# Shaping a minibinder against an archaeal NYN domain protein

Our starting design was a helical minibinder of 69 residues, modelled against an NYN domain-containing protein from Archaea. Every structure and binding outcome here was a prediction, with no experimental measurement behind it.

The target: MRDSVGLIVNGPNVLLKKYNFNLESILNAVKNWGRIVIGKVILNHNAPQKLIETVINHGLEPVIVNGRVDVAFTVEAMKLIYNSKISVLALAVRDAHFLPVLIEAKKAGKEVVIVGPRVLSEVLQNAADKVIILSP

The starting binder: MKKSIEELLEELLSKNPEEALEEGAEIMKEALKKGDTDAIVKFFSKMPDEFFDEFLLELVKAFREVKKK

Co-folded model of the target and the binder:
């Protein structure tokens, strides 16, 4: 049986042009871990319309936040941690803020995969079960 | 809830950070029971950066307490 993957992408963390990152690269990396059954991309209200359309075109849900994106990312990730249909939690992130999320996911028995740029926090890398560093 | 999130934040952060964490945790648990994610985002909107990590941890704990059934 193929694993069911829940994917949450922190847009400001990983979809910045200066990191030469794109949504397709994240999806290709994550698909090796199972079927993405829930996929969400957290964006602030300033996100370019073209980016929002790209998220939709890849079959993911854009979650537009008027406020601190990291909070919404945490809420959505925690929802997946306690979703019994998800066996793999895939997080596209950079910042160490999210260490408690990774720790809780492991306590809940989820396999934790993080995907991030080369500057991905070493603290997160040490806590995850699998780390995928994407570069052009 | 009897107090606005803004009133709670101002009152507790200036007086007693440990009590602020306790009260914030209760507010977040009540919001989670109602499925009110916007209330949680609003709670963090006034949060000084120095307390952000501590309250994010409390959010994780609140989730565990509410969803651990």
């Amino acid at each position: 049986m193929r694993d069911s993957v829940g994917l949450i992408v922190n847009g400001p963390n990983v979809l910045l042009k200066k990191y030469n990152f794109n949504l397709e690269s994240i999806l290709n990396a994550v698909k090796n871990w199972g079927r993405i059954v829930i996929g969400k991309v957290i964006l602030n209200h300033n996100a370019p319309q073209k980016l929002i359309e790209t998220v939709i075109n890849h079959g993911l849900e854009p979650v537009i936040v008027n406020g601190r994106v990291d909070v919404a990312f945490t809420v959505e990730a925690m929802k997946l941690i306690y979703n019994s249909k998800i066996s793999v939690l895939a997080l596209a992130v950079r910042d160490a803020h999210f260490l408690p999320v990774l720790i809780e996911a492991k306590k809940a028995g989820k396999e934790v995969v993080i995907v991030g740029p080369r500057v991905l926090s070493e603290v997160l890398q040490n806590a995850a079960d699998k780390v995928i560093i994407l570069s052009p | 809830m009897k107090k606005s999130i803004e009133e709670l934040l101002e009152e507790l952060l200036s007086k007693n950070p440990e009590e602020a964490l306790e009260e914030g945790a209760e507010i977040m648990k009540e919001a989670l029971k109602k499925g009110d994610t916007d209330a949680i985002v609003k709670f963090f909107s006034k949060m000084p950066d120095e307390f952000f990590d501590e309250f994010l941890l409390e959010l994780v704990k609140a989730f565990r307490e509410v969803k651990k059934k």

Let's look at how it sat. The binder's fourth helix made most of the interface. At one end, its D49 formed a salt bridge with target R68. Through the middle, binder F52, L56, L57, L59, V60 and F63 covered a largely nonpolar surface that included target V71, T74, V75, M78, H97 and P100. At the other end, binder R64 paired with target E104, and binder K67 rested on target Y82. The third helix added T37 and F44, against target V75 and V71 respectively.

A script chose the substitutions. Each variant was built on, and compared with, the best design so far, which I'll call the template.

## The two contact helices

We began with L56F+R64Q. L56 lay against target T74 and H97, while R64 sat between target E104 and the like-charged K107. The bottom line was poorer predicted binding. F56 kept only T74, and Q64 traded the salt bridge for a hydrogen bond. The ring may have fitted badly, though either substitution could have contributed.

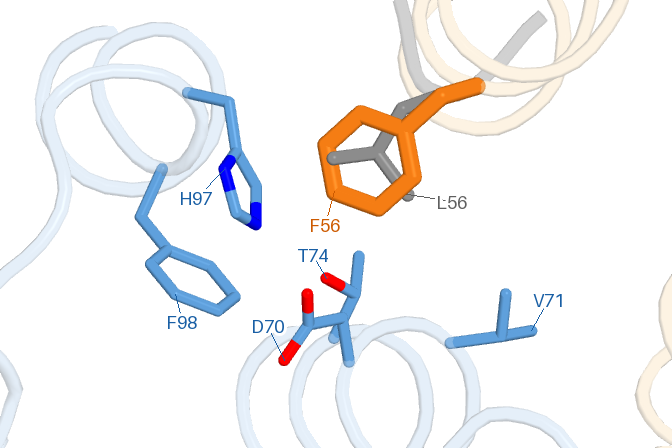
L56F near target T74 and H97, with the old side chain gray, the new one orange and target residues blue. In every panel, a dashed line is a polar contact in that particular model; the text follows the consensus of the predictions, so the two can differ.

Next came F44H+D49E, replacing the ring on target V71 and the partner of target R68. Introduced into the binder, the pair gave a greatly improved computed affinity and became part of the template. H44 touched target D70 as well as V71, E49 had no lasting contact, and binder I40 and V41 reached V71. A polar ring plausibly suited the acidic D70, although the substitutions were not separated.

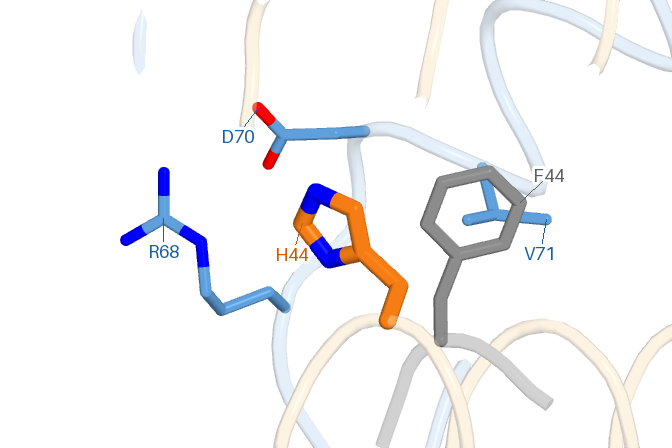
F44H beside target R68, D70 and V71.

L32F+L56V changed a second-helix leucine that grazed target V75, and another now seated on target D70, H97 and F98. With both introduced, predicted affinity fell sharply. F32 found no steady partner, and V56 only brushed target T74 and H97. Valine was probably too short to fill the site.

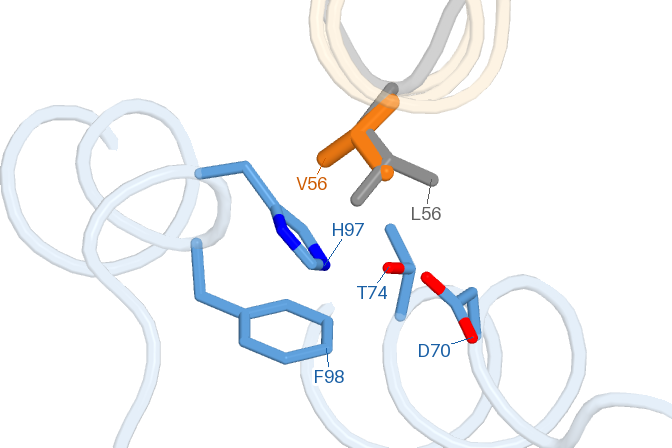
L56V among target D70, T74, H97 and F98.

In V41I+F63D, the old valine touched target V65 and V71, and the old phenylalanine spanned target V75, M78, K79 and Y82. This variant's modelled hold was essentially unchanged, so the template stayed. I41 kept both contacts, while D63 retained only M78. The contacts don't explain why losing so much packing cost so little.

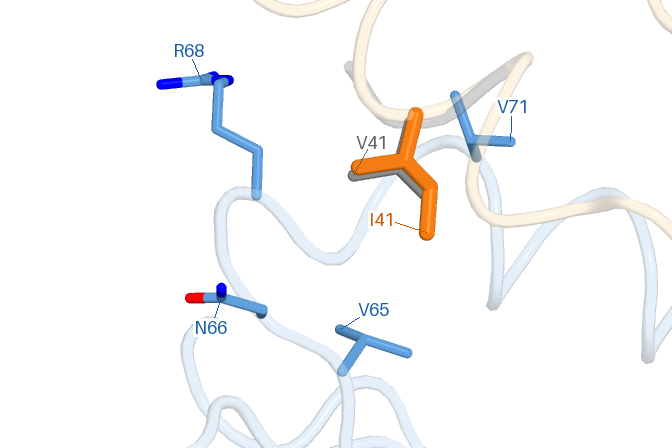
V41I near target V65, N66, R68 and V71.

## The nonpolar middle and its flanks

L56N+L59M replaced the leucine on target D70, H97 and F98 and its neighbour on target V71 and T74. The predicted result was much poorer binding. The binder could not be placed reliably, leaving no new contacts to read. Putting a polar amide into a packed site may have been costly.

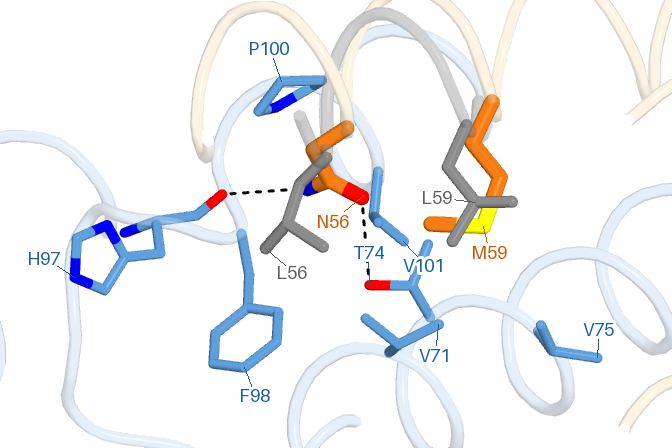
L56N+L59M with target residues including V71, T74, H97 and F98.

H44F+K67A restored phenylalanine where histidine met target D70 and V71, and shortened the lysine on target Y82. Together they left computed affinity severely compromised. A67 still touched Y82, but F44 missed D70, and binder I40 and V41 left V71, even as binder E49 gained a salt bridge to target R68. That pattern suggested the histidine helped seat the third helix.

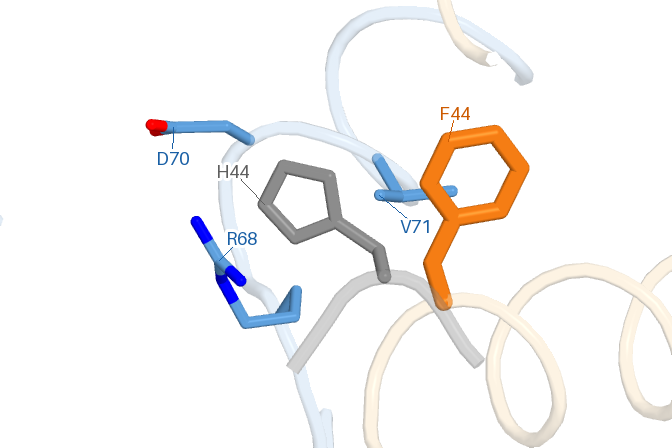
H44F beside target R68, D70 and V71.

Now consider L59M+F63D. L59 lay on target V71 and T74, and F63 on target V75, M78, K79 and Y82. With these introduced, expected affinity dropped steeply, and no dependable arrangement emerged. Since F63D had been tolerated alongside V41I, suspicion fell on the methionine, or on disturbing both sites at once.

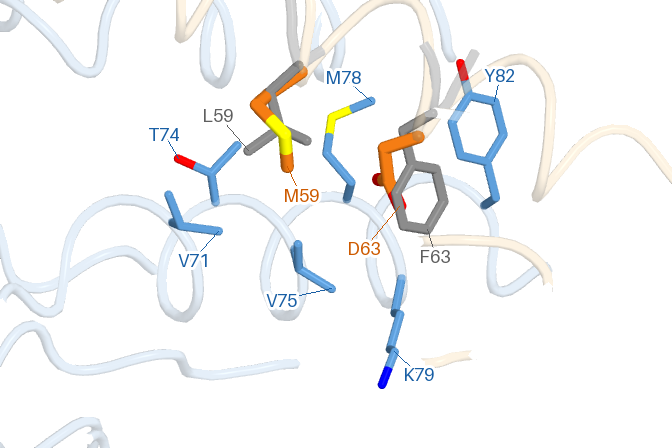
L59M+F63D laid onto the template's pose, near target V71, T74, M78 and Y82.

F52I+R64Y altered the ring against target R68 and the arginine paired with target E104. In this variant, the predicted hold was far weaker. I52 still met R68, while Y64 merely skimmed target M78, Y82 and E104. Losing the salt bridge without gaining firm packing was one plausible cost, and the smaller side chain at 52 another.

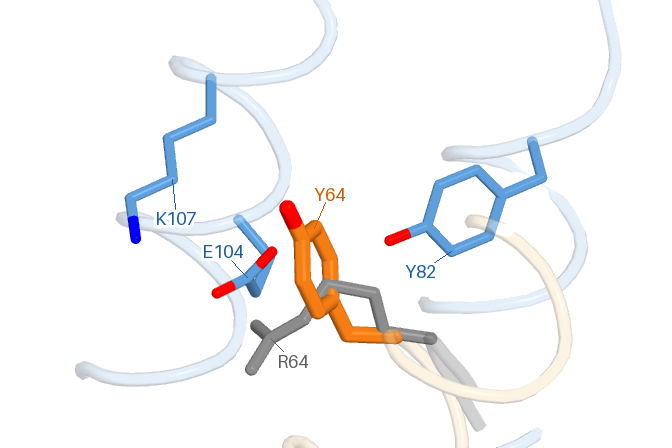
R64Y near target Y82, E104 and K107.

For I40V+F52M, the original residues rested on target V71 and R68, respectively. The computed verdict was much poorer binding. V40 hardly reached V71, M52 shifted to target H97, and binder H44 and L56 both lost target D70. These modest chemical changes seemed to have unsettled their neighbours.

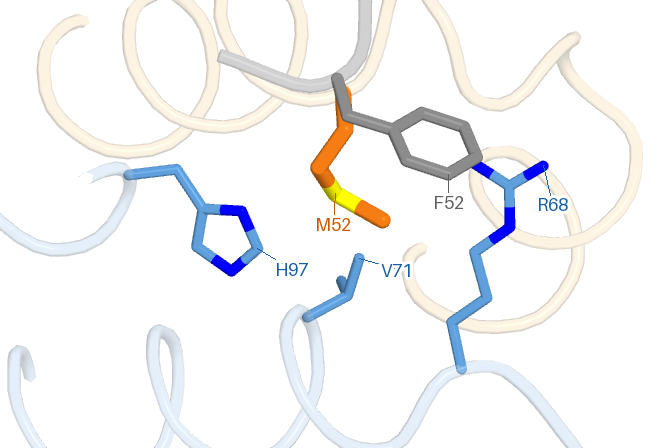
F52M among target R68, V71 and H97.

F55Y+F63K changed a ring that grazed target V71 and the ring covering target V75, M78, K79 and Y82. Once in the binder, they badly compromised predicted affinity, with no trustworthy placement on the target. The new lysine might have been repelled by K79, though the tyrosine's hydroxyl could also have disturbed packing.

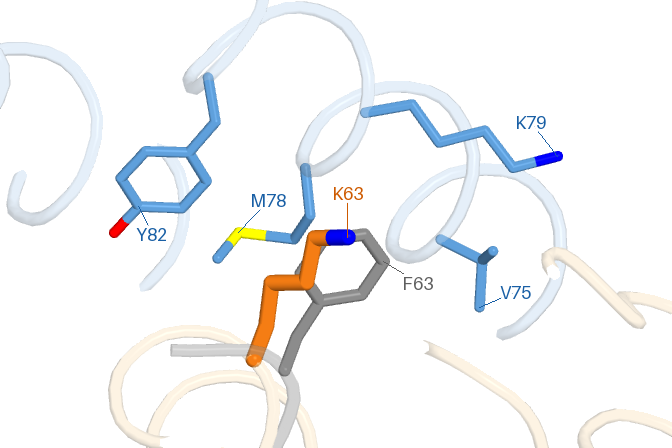
F63K beside target V75, M78, K79 and Y82.

## Both ends of the interface

H44N+R64E replaced the histidine on target D70 and V71 and reversed the charge facing target E104. With the pair introduced, modelled affinity fell. N44 kept V71 and hydrogen-bonded to target R68, but lacked D70. E64 formed a salt bridge with target K107 while sitting near the negative E104. Apparently the new interactions did not repay what was lost.

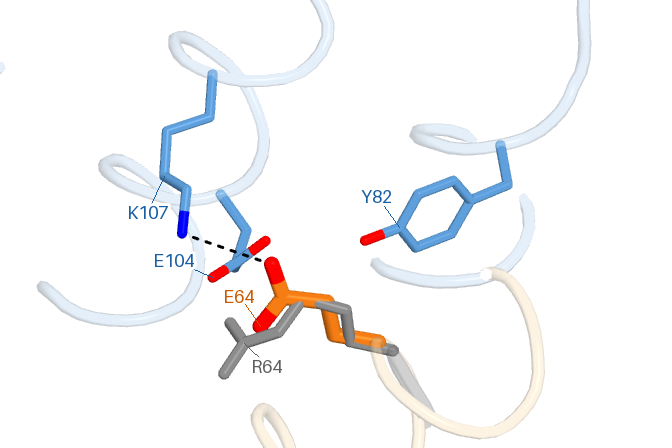
R64E with target Y82, E104 and K107.

L59P+F63N returned to the leucine on target V71 and T74 and the phenylalanine reaching from target V75 to Y82. Here the expected hold was far weaker, and the bound arrangement was too uncertain to interpret. Proline lacks the backbone hydrogen that a helix relies on, so it may have distorted the fourth helix.

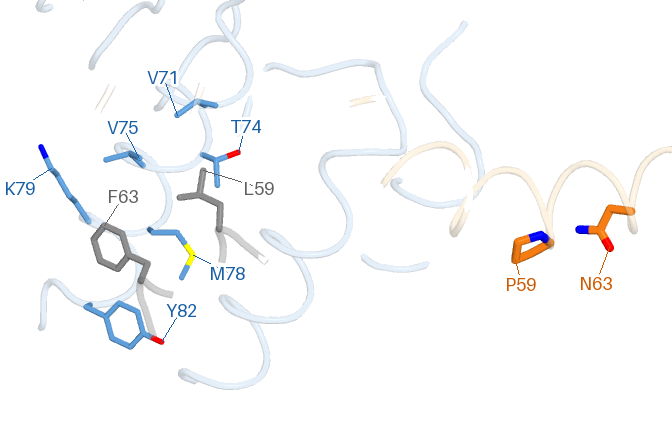
L59P+F63N laid onto the template's pose, near target V71, T74, V75 and M78.

V41A+R64Q trimmed the valine on target V65 and V71 and neutralized the partner of target E104. The bottom line was little change in predicted binding, and the template was retained. A41 kept V71, while Q64 both packed against E104 and hydrogen-bonded to it. Glutamine thus seemed an adequate stand-in, pointing toward L56F as the problem in our first variant.

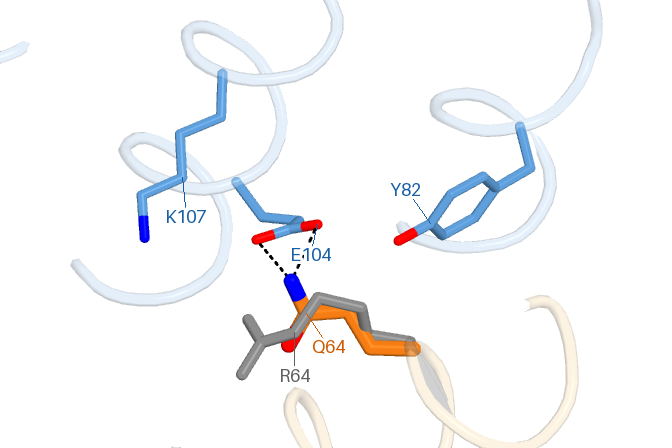
R64Q near target Y82, E104 and K107.

L56N+R64Y replaced the leucine against target D70, H97 and F98, along with the arginine bridging to target E104. This combination gave a severely compromised computed affinity. N56 hydrogen-bonded to target T74 and the H97 backbone, Y64 only brushed target Y82 and E104, and binder H44 lost D70. The hydrogen bonds probably could not make up for the lost packing and charge pairing.

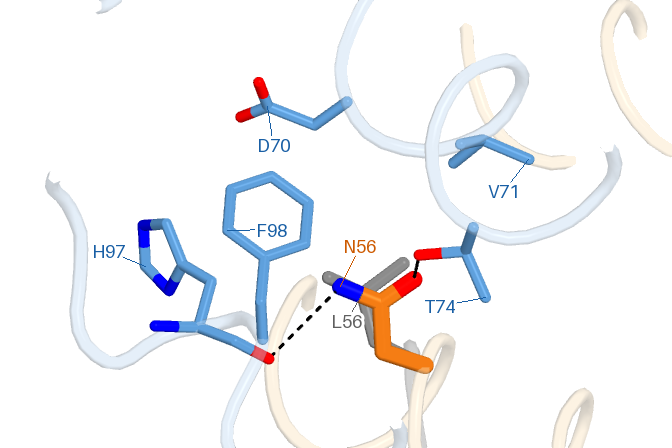
L56N among target D70, T74, H97 and F98.

## The third helix and the binder's C-terminal end

In V41I+F55G, the outgoing valine touched target V65 and V71, while the phenylalanine scarcely reached V71. With these substitutions, predicted affinity declined. G55 made no stable contact, I41 moved to target A72, and binder H44 lost target D70. Perhaps F55 supported the binder's own fold, which a flexible glycine would do poorly.

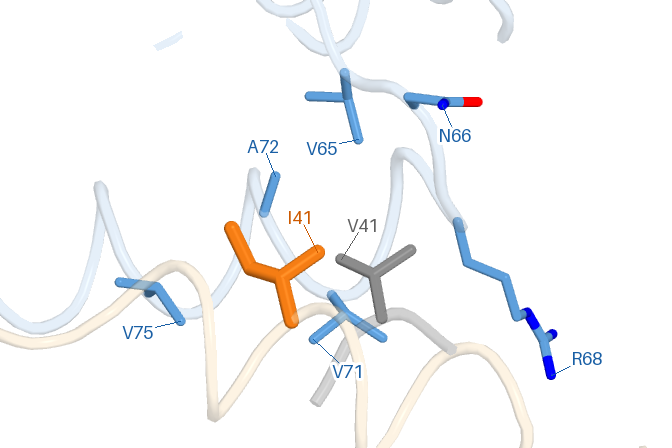
V41I with target residues including V65, V71 and A72.

V41D+L57F put a charge where valine met target V65 and V71, and a ring where leucine met target P100. This variant's modelled hold was about the same, and it was not carried forward. D41 lightly touched target N66, R68 and V71, F57 stayed on P100, and binder T37 regained target V75. Both positions appeared fairly accommodating.

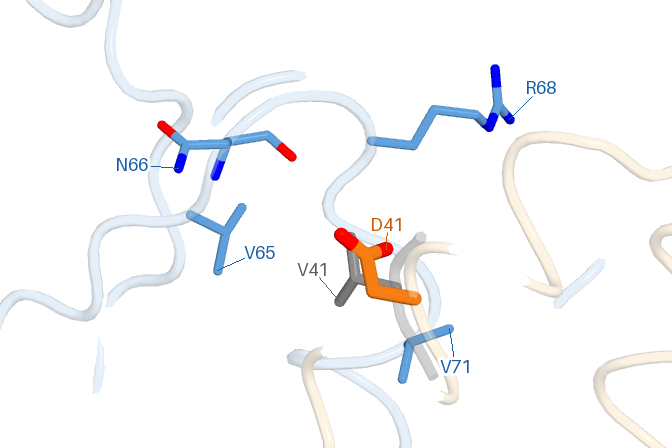
V41D near target V65, N66, R68 and V71.

V60M+K67Y enlarged the valine on target M78, P100 and E104 and replaced the lysine on target Y82. The upshot was poorer predicted binding. Yet M60 added target T74 and V101, and Y67 kept Y82. Binder D53 did lose its packing on target H97, so the extra bulk may have shifted the helix.

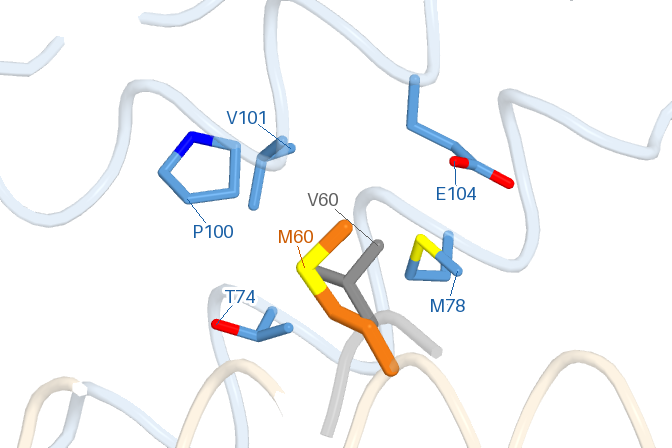
V60M among target T74, M78, P100, V101 and E104.

V41I+K67A lengthened the side chain on target V65 and V71 and shortened the one on target Y82. Introduced into the binder, they improved computed affinity, making this the new template. I41 and A67 kept the same partners, so the contacts offered no clear explanation. Snugger packing by isoleucine or alanine's preference for helices might have helped, but neither was tested alone.

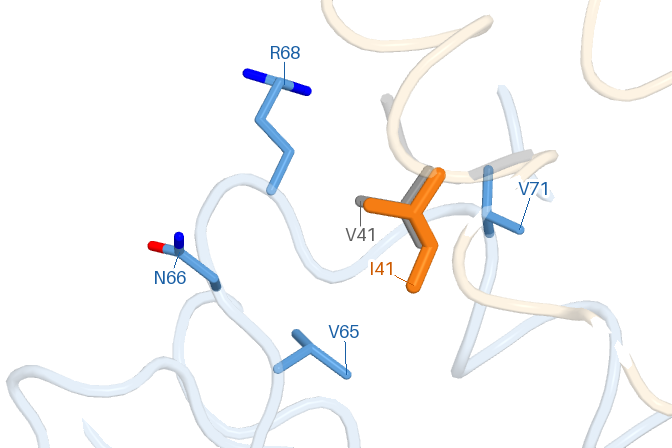
V41I beside target V65, N66, R68 and V71.

## The whole interface

The best design overall carried V41I+F44H+D49E+K67A. It was predicted to bind far better than the start, with a confidently modelled interface.

The final binder: MKKSIEELLEELLSKNPEEALEEGAEIMKEALKKGDTDAIIKFHSKMPEEFFDEFLLELVKAFREVAKK

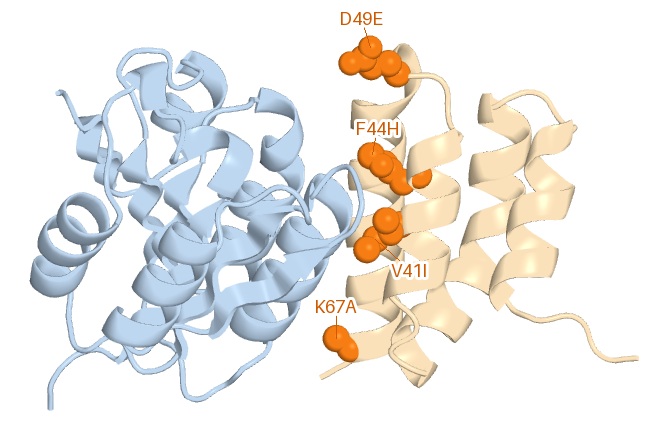
The final complex, with the target pale blue, the binder pale orange and side chains that differ from the start as orange spheres.

So what did this target want? Because substitutions came in pairs, the lessons for single positions are inferences. The predictions favored a closely fitted nonpolar stripe on the binder's fourth helix: L56 against target D70, H97 and F98, L59 against target V71 and T74, and a compact V60 against target M78 and P100. On the third helix, they favored I40 and I41 over target V71, and H44 beside target D70.

At the edges, they favored binder F52 against target R68, and arginine or glutamine at 64 to engage target E104. Alanine sufficed at binder position 67, positions 41 and 57 were tolerant, and a salt bridge from 49 was dispensable. Phenylalanine remained the safest choice at 63, although aspartate was tolerated in one pairing.

The predictions argued against shrinking, enlarging or adding polarity at binder position 56, methionine or proline at 59, extra bulk at 60, and tyrosine or glutamate at 64. They also favored leaving F55 intact, however little of the target it touched.